Mutations in a minibinder designed against NblA

The target was the phycobilisome degradation protein NblA from Cyanobacteriota.

Target sequence: MTSIRDLVQEALAAGHLSVTAEEQLRWLLRSKYSTEDLRAFMDLQLAAMNGLVKQESRELLLYQQESK

Starting binder sequence: SDDEDERSIRRIERLLDRLEELIDEVEELLEEDEDDDVIERVLDKAFKVAREIAEIRFDLYTEPDPDVDQEISQHFYRNVQELFRLEDEFEARR

Predicted structure:
């Protein structure tokens, strides 16, 4: 069973958060989640802010803006 | 949109002020050795605020603004680190 912590650990290890993983994460965040899951979510956001994790959805938006 | 991002940023700033107040309250309650129920209730409020900030912030990154993102995120992350420290301290005392 994939959890918020699992998704974060995979993204941190890969340096990448896929669109699919992001959609799964958003689905899980709609339900009540533990403080341990919140800690993982915050680690992911910090890693993305520091450039350690590339968010595919954000990269695709930038690519769409540059292409016709 | 830019207007939605600006409203979201202002909401995050207000929630950060509230989070700081709740963190300060938890610190005082722990120092005073207050009832576990009282401390737990304030901790629950603080975590609810932290979750709301995290979720709003996650949605902001569809349109990057690096200056605002860095300052707000660093402030938020420092407060959340302190909140987790206080949670750990509370659990150790119980």

All structures and binding outcomes described here were computed, not measured.

Trial 1 used the starting binder as the template, meaning the best design so far, and changed Phe58 to Leu, Ser73 to Ala and Phe76 to Met. Phe58, on helix 2, had lain against target Glu22, Leu25, Arg26, Leu29 and Phe41, while Ser73 and Phe76, on helix 3, had touched target Met49 and Met42, respectively. Predicted binding was greatly reduced. Ala73 and Met76 kept those partners, but Leu58 reached only target Arg26 and Phe41, suggesting that it could not fill the space left by the ring.

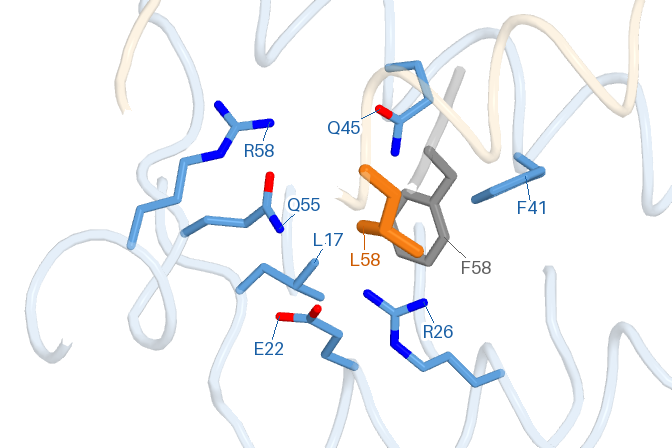
Phe58 to Leu near target Glu22, Arg26 and Phe41, with the old side chain in gray, the new one in orange and target residues in blue. Dashes in these pictures mark polar contacts in a single prediction; the discussion ignores those that don't recur across predictions.

Trial 2 changed Arg57 to Gln, Asp59 to Gln and Ser73 to Asp. Arg57 had hydrogen-bonded to target Gln45, Asp59 had formed a salt bridge with target Arg26, and Ser73 had touched target Met49. The result was a predicted loss. Both polar interactions disappeared, and Asp73 placed a charge against the nonpolar methionine, any of which could have contributed.

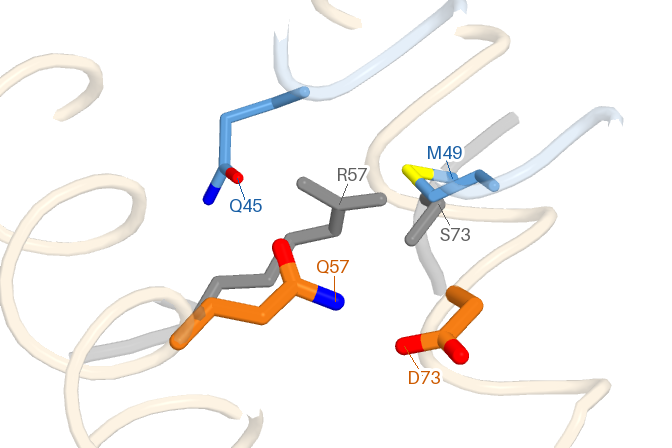
Arg57 to Gln and Ser73 to Asp, with target Gln45 and Met49.

In trial 3, the mutations were Phe47 to Tyr and Tyr77 to Asn. Phe47, on helix 2, had contacted target Thr35 and Leu38, and Tyr77, on helix 3, had covered target Met42 and Leu46. By the model, this design was much less likely to bind. Tyr47 retained only target Leu38 and Asn77 only target Leu46, so poorer coverage of nonpolar surface was a plausible cause.

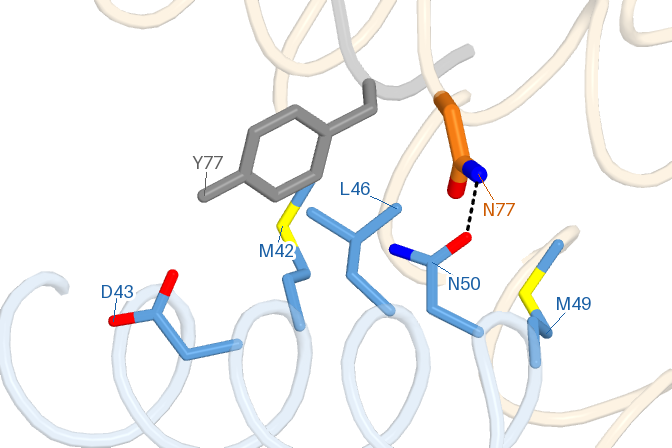
Tyr77 to Asn beside target Met42, Asp43 and Leu46.

Trial 4 combined Arg51 to Leu, Pro64 to Trp and Asp69 to Val. Arg51, on helix 2, had rested on target Tyr33 and Leu38, whereas Pro64 and Asp69 had only grazed target Arg58 and Met49, respectively. A large predicted loss followed. Trp64 and Val69 made no lasting contact. Leu51 added target Leu29 and Phe41, but binder Glu55 lost its hydrogen bond to target Tyr33, and binder Phe58 left target Leu25 and Leu29. The leucine may have disturbed its neighbours.

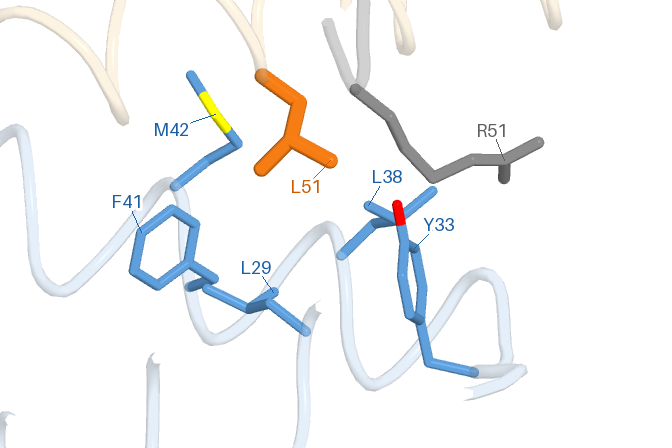
Arg51 to Leu among target Leu29, Tyr33, Leu38 and Phe41.

Trial 5 changed Ala54 to Met on helix 2 and Phe84 to Ala on helix 3. Ala54 had sat against target Phe41, with a backbone hydrogen bond to target Gln45, and Phe84 had touched target Thr35, Leu38 and Arg39. The pair was expected to reduce affinity sharply. Met54 additionally reached target Tyr33, Leu38 and Met42, Ala84 kept only target Thr35, and the binder shifted position. Added bulk at a close-fitting site may have displaced it.

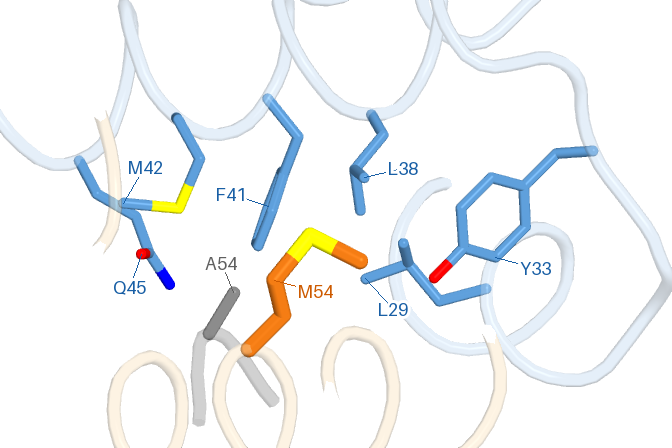
Ala54 to Met, with target Tyr33, Leu38, Phe41 and Met42.

Trial 6 introduced Glu55 to Ser and Phe76 to Gln. Glu55 had hydrogen-bonded to target Tyr33, and Phe76 had leaned on target Met42. Predicted binding was reduced. Ser55 made no stable contact and was probably too short for the bond, while Gln76 still met the methionine but offered it a more polar surface.

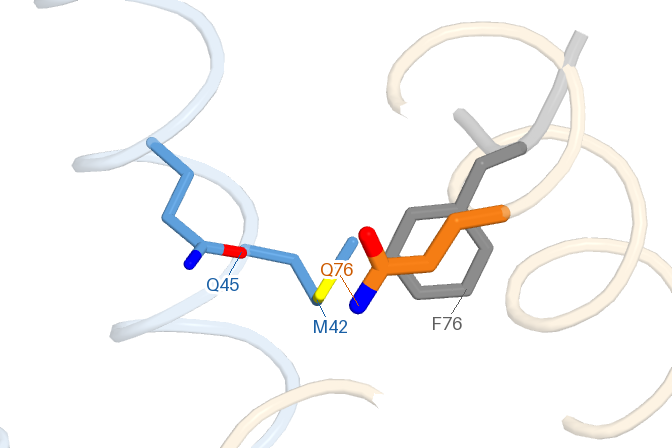
Phe76 to Gln near target Met42 and Gln45.

Trial 7 changed Glu63 to Gly in the loop and Asp88 to Ser on helix 3. These residues had only brushed target Arg58 and Arg39, respectively. Predicted binding was essentially unchanged, and the template was kept. Neither replacement held a contact, suggesting that the two acids had contributed little.

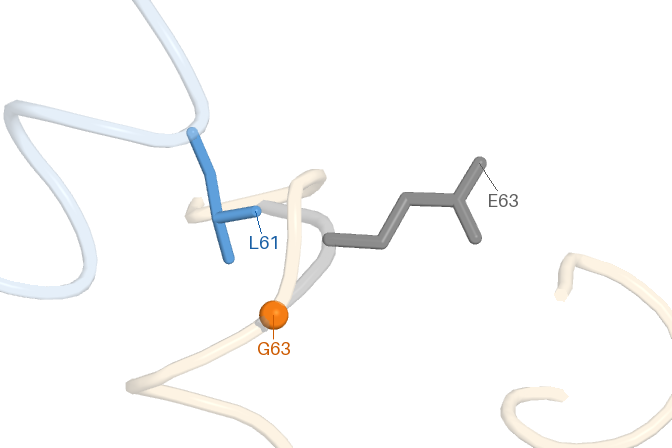
Glu63 to Gly, with target Leu61.

Trial 8 altered helix 3 with Gln70 to Arg, Ser73 to Val and Phe76 to His. Gln70 had scarcely reached target Met49, which Ser73 touched, and Phe76 had contacted target Met42. The mutations were expected to enhance affinity, and this design became the template. Arg70 lay against target Met49, Val73 spanned target Leu46 and Met49, and His76 stayed on target Met42. Binder Gln81 gained a hydrogen bond to target Arg39, while binder Arg57 lost its bond to target Gln45. Better coverage of the hydrophobic patch probably helped, although no single mutation could be credited.

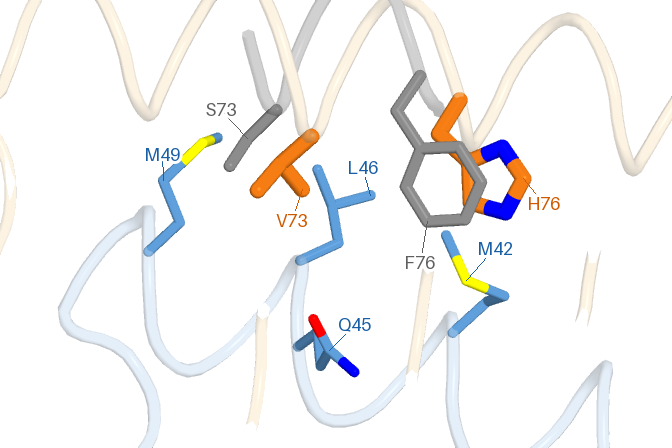
Ser73 to Val and Phe76 to His, facing target Met42, Leu46 and Met49.

Trial 9 changed Val73 to Ala, Phe84 to Gln and Glu87 to Phe. Val73 had touched target Leu46 and Met49, Phe84 had touched target Thr35 and Arg39, and Glu87 had grazed that threonine. Predicted binding fell steeply. Ala73 kept only target Met49, Gln84 and Phe87 found no steady partner, and the hydrogen bond from binder Gln81 vanished. Thinner nonpolar packing along helix 3 was the likely cause.

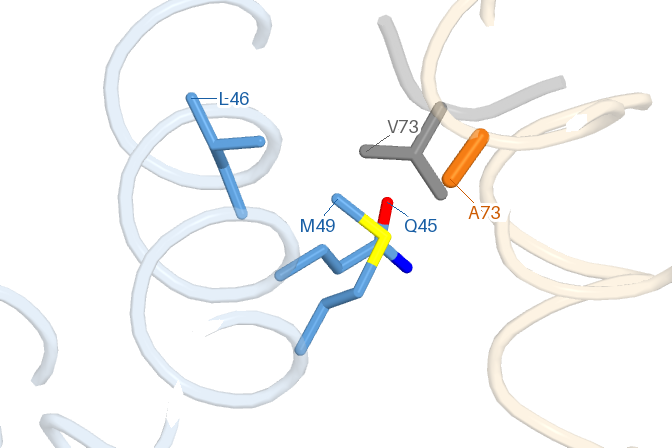
Val73 to Ala beside target Leu46 and Met49.

Trial 10 paired Ala54 to Leu with Phe58 to Ile. Both original residues had contacted target Phe41, and Phe58 had also touched target Leu25, Arg26 and Leu29. The design was far less likely to bind, by the model. It could not be placed reliably on the target, so no new contacts could be assigned. The result echoed earlier designs that enlarged position 54 or removed the ring at 58.

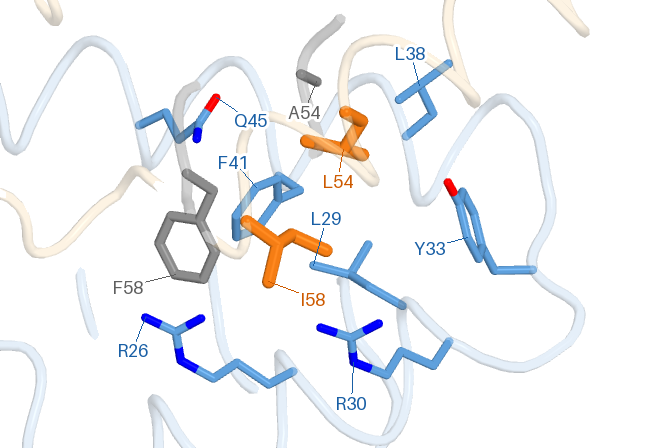
Ala54 to Leu and Phe58 to Ile, with target Arg26, Leu29 and Phe41.

Trial 11 comprised Ala50 to Phe, Glu55 to Asp and Tyr77 to Leu. Ala50 had lightly touched target Leu38, and Glu55 had bonded to target Tyr33. In this template, Tyr77 had hydrogen-bonded to target Asp43 while covering target Met42 and Leu46. The predicted loss was large. The binding arrangement was uncertain, leaving crowding at 50, shorter reach at 55 and loss of the ring at 77 as possibilities only.

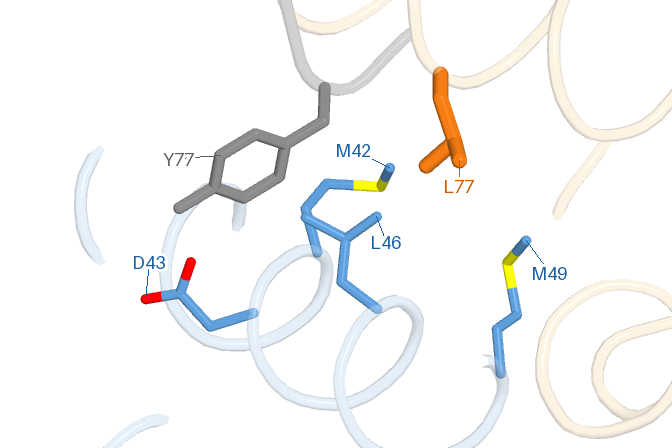
Tyr77 to Leu near target Met42, Asp43 and Leu46.

Trial 12 changed Glu63 to Arg and reverted Arg70 to Gln. In the template, these residues had rested on target Arg58 and Met49, respectively. Predicted binding was reduced. Arg63 lost its contact, perhaps through repulsion between like charges, and Gln70 only skimmed target Met49 and Asn50, consistent with a useful role for arginine at 70.

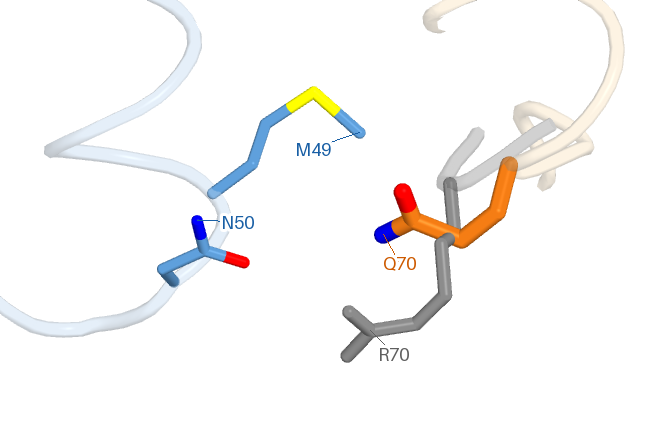
Arg70 to Gln, with target Met49 and Asn50.

Trial 13 introduced Glu63 to Tyr, Arg70 to Leu and Glu87 to Ser, replacing residues that had touched target Arg58, Met49 and, marginally, Thr35, respectively. The set was expected to reduce affinity. Tyr63 and Leu70 kept the same partners, Ser87 had none, and binder Gln81 lost its bond to target Arg39. Other contacts were gained, however, so the interface gave no clear explanation.

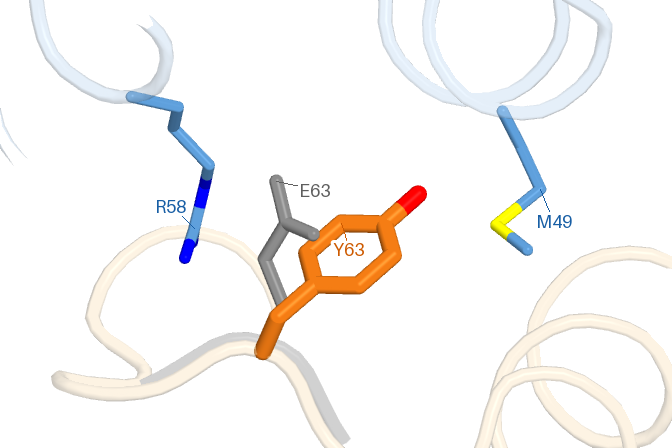
Glu63 to Tyr, with target Met49 and Arg58.

Trial 14 changed Glu63 to Gln and Phe84 to Val. Glu63 had contacted target Arg58, and Phe84 had lain on target Thr35 and Arg39. Predicted binding was improved, and the design became the template. Gln63 made no lasting contact, while Val84 kept both partners. Binder Phe47 gained target Tyr33 and Ser34, and binder Arg51 bonded to the backbone of target Leu29, although binder Phe58 lost some contacts. Valine may have let the helices settle while preserving packing that alanine and glutamine had lost, but its effect was not isolated.

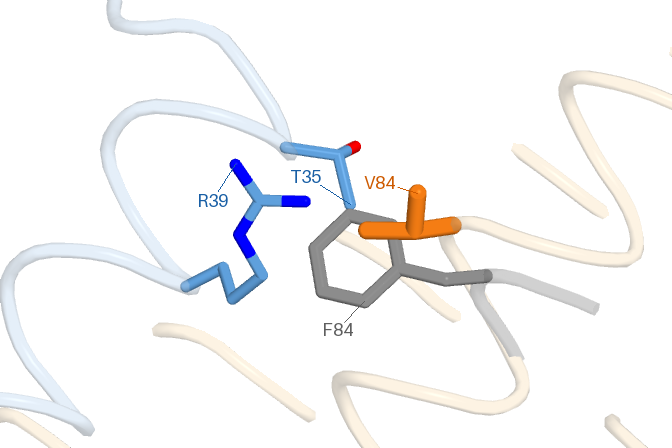
Phe84 to Val beside target Thr35 and Arg39.

Trial 15 combined Phe47 to Tyr, Tyr61 to Asn and Gln74 to Leu. Phe47 had touched target Tyr33, Ser34, Thr35 and Leu38, loop residue Tyr61 had made a backbone hydrogen bond to target Arg58, and Gln74 had grazed target Leu46 and Met49. Expected affinity stayed about the same, and the template was retained. Tyr47 packed less broadly but bonded to the backbone of target Tyr33, Asn61 lost contact, and Leu74 settled on target Leu46. Gains and losses may have cancelled.

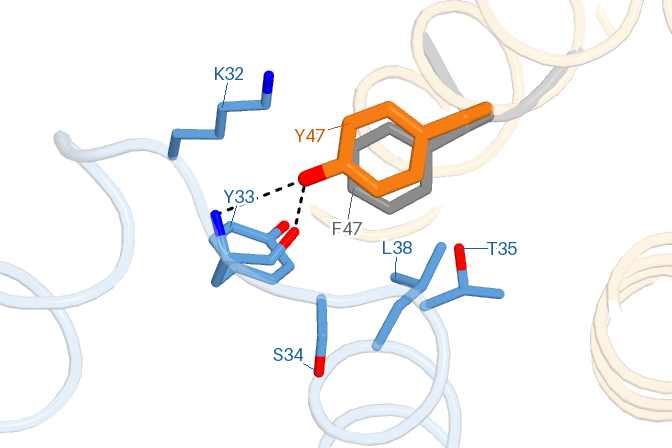
Phe47 to Tyr near target Tyr33, Ser34, Thr35 and Leu38.

Trial 16 changed Glu55 to Leu, Phe58 to Gln and Tyr61 to Glu. Glu55 and Tyr61 had bonded to target Tyr33 and Arg58, respectively, and Phe58 had sat among target Glu22, Leu25, Arg26, Phe41 and Gln45. Predicted binding was severely reduced. No dependable arrangement emerged, so contacts could not explain the result, although Leu55 could not offer a side-chain hydrogen bond and Gln58 lacked an aromatic surface.

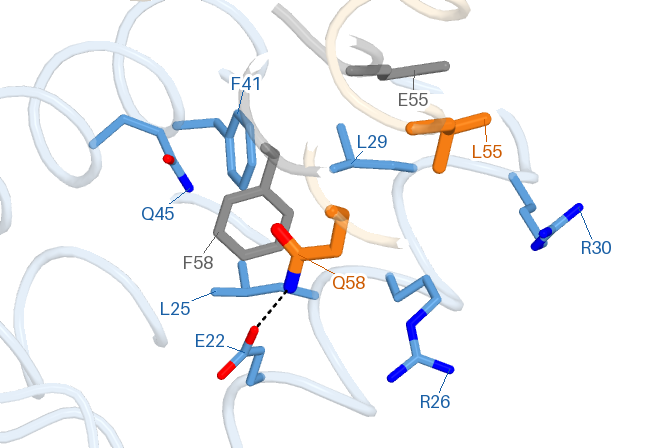
Glu55 to Leu and Phe58 to Gln, with target Leu25, Arg26, Leu29 and Phe41.

In trial 17, the mutations were Phe47 to Leu, Glu55 to Gln and Tyr77 to Phe. Phe47 had covered target Tyr33, Ser34, Thr35 and Leu38, while Glu55 and Tyr77 had hydrogen-bonded to target Tyr33 and Asp43, respectively. The model made binding much less likely. Leu47 touched only target Thr35, and both bonds were gone, although Phe77 preserved the ring's packing. Even these similar side chains apparently lacked the required shape or polar groups.

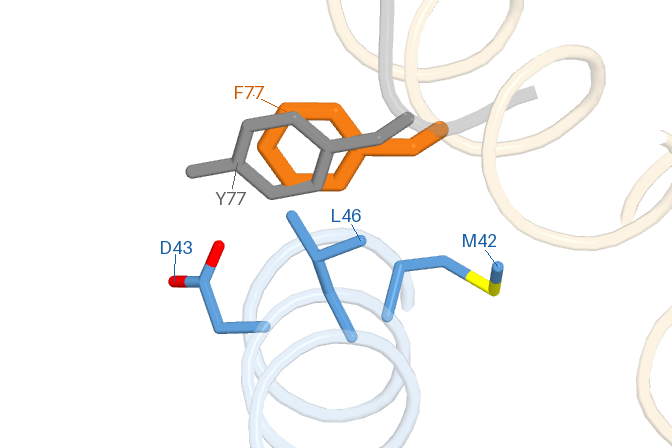
Tyr77 to Phe, facing target Met42, Asp43 and Leu46.

Trial 18 changed Arg57 to Ser, Phe58 to Tyr and Arg70 to Trp. Arg57 had only brushed target Gln45 and Met49, Phe58 had occupied its site by target Leu25 and Phe41, and Arg70 had touched target Met49. The outcome was a predicted loss. Ser57 hydrogen-bonded to target Gln45, Tyr58 bonded to target Glu22 and Gln55 but left target Leu25, and Trp70 covered target Leu46, Met49 and Asn50. Binder Ala54, Glu55 and Leu60 lost their hydrogen bonds to the target, which may have outweighed these additions.

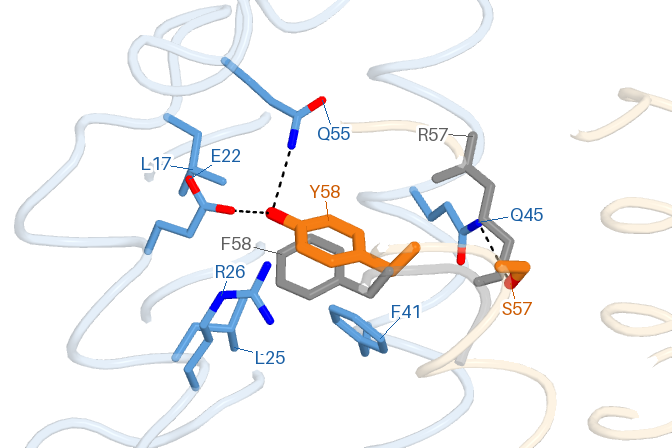
Arg57 to Ser and Phe58 to Tyr, with target Glu22, Phe41, Gln45 and Gln55.

The best design was that of trial 14, whose predicted binding was greatly improved over the start. It carried Gln70 to Arg, Ser73 to Val and Phe76 to His from trial 8, together with Glu63 to Gln and Phe84 to Val.

Final binder sequence: SDDEDERSIRRIERLLDRLEELIDEVEELLEEDEDDDVIERVLDKAFKVAREIAEIRFDLYTQPDPDVDREIVQHHYRNVQELVRLEDEFEARR

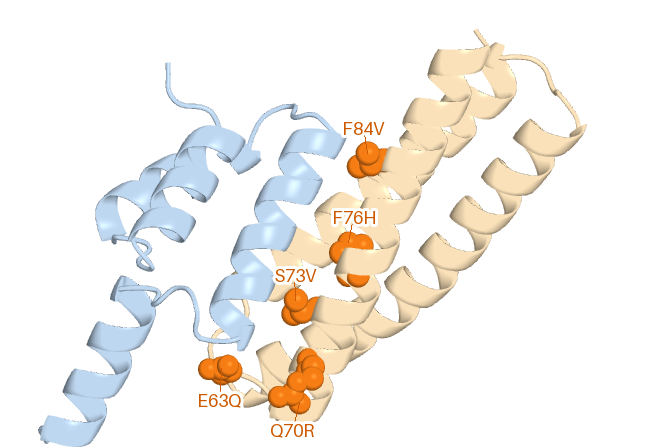
The final complex, with the target in pale blue, the binder in pale orange and side chains that differ from the start as orange spheres.

Because mutations were always made in groups, preferences at single positions remained inferences. On binder helix 2, the predictions favored phenylalanine at 58 against target Leu25, Arg26 and Phe41, a small alanine at 54, and an aromatic ring at 47 near target Tyr33 and Thr35. Around these, they favored Arg51 along target Tyr33 and Leu38, Glu55 bonded to target Tyr33, and Asp59 paired with target Arg26.

On binder helix 3, the predictions favored Arg70 and Val73 over the patch formed by target Leu46 and Met49, a ring such as histidine at 76 on target Met42, tyrosine at 77 with its hydroxyl available to target Asp43, and a compact nonpolar valine at 84 against target Thr35 and Arg39. The acids at binder positions 63 and 88 appeared dispensable. The predictions disfavored designs that added bulk at binder positions 50 or 54, replaced Arg51, Glu55, Phe58, Arg70 or Tyr77, or reduced 73 or 84 to alanine, even when new contacts appeared elsewhere.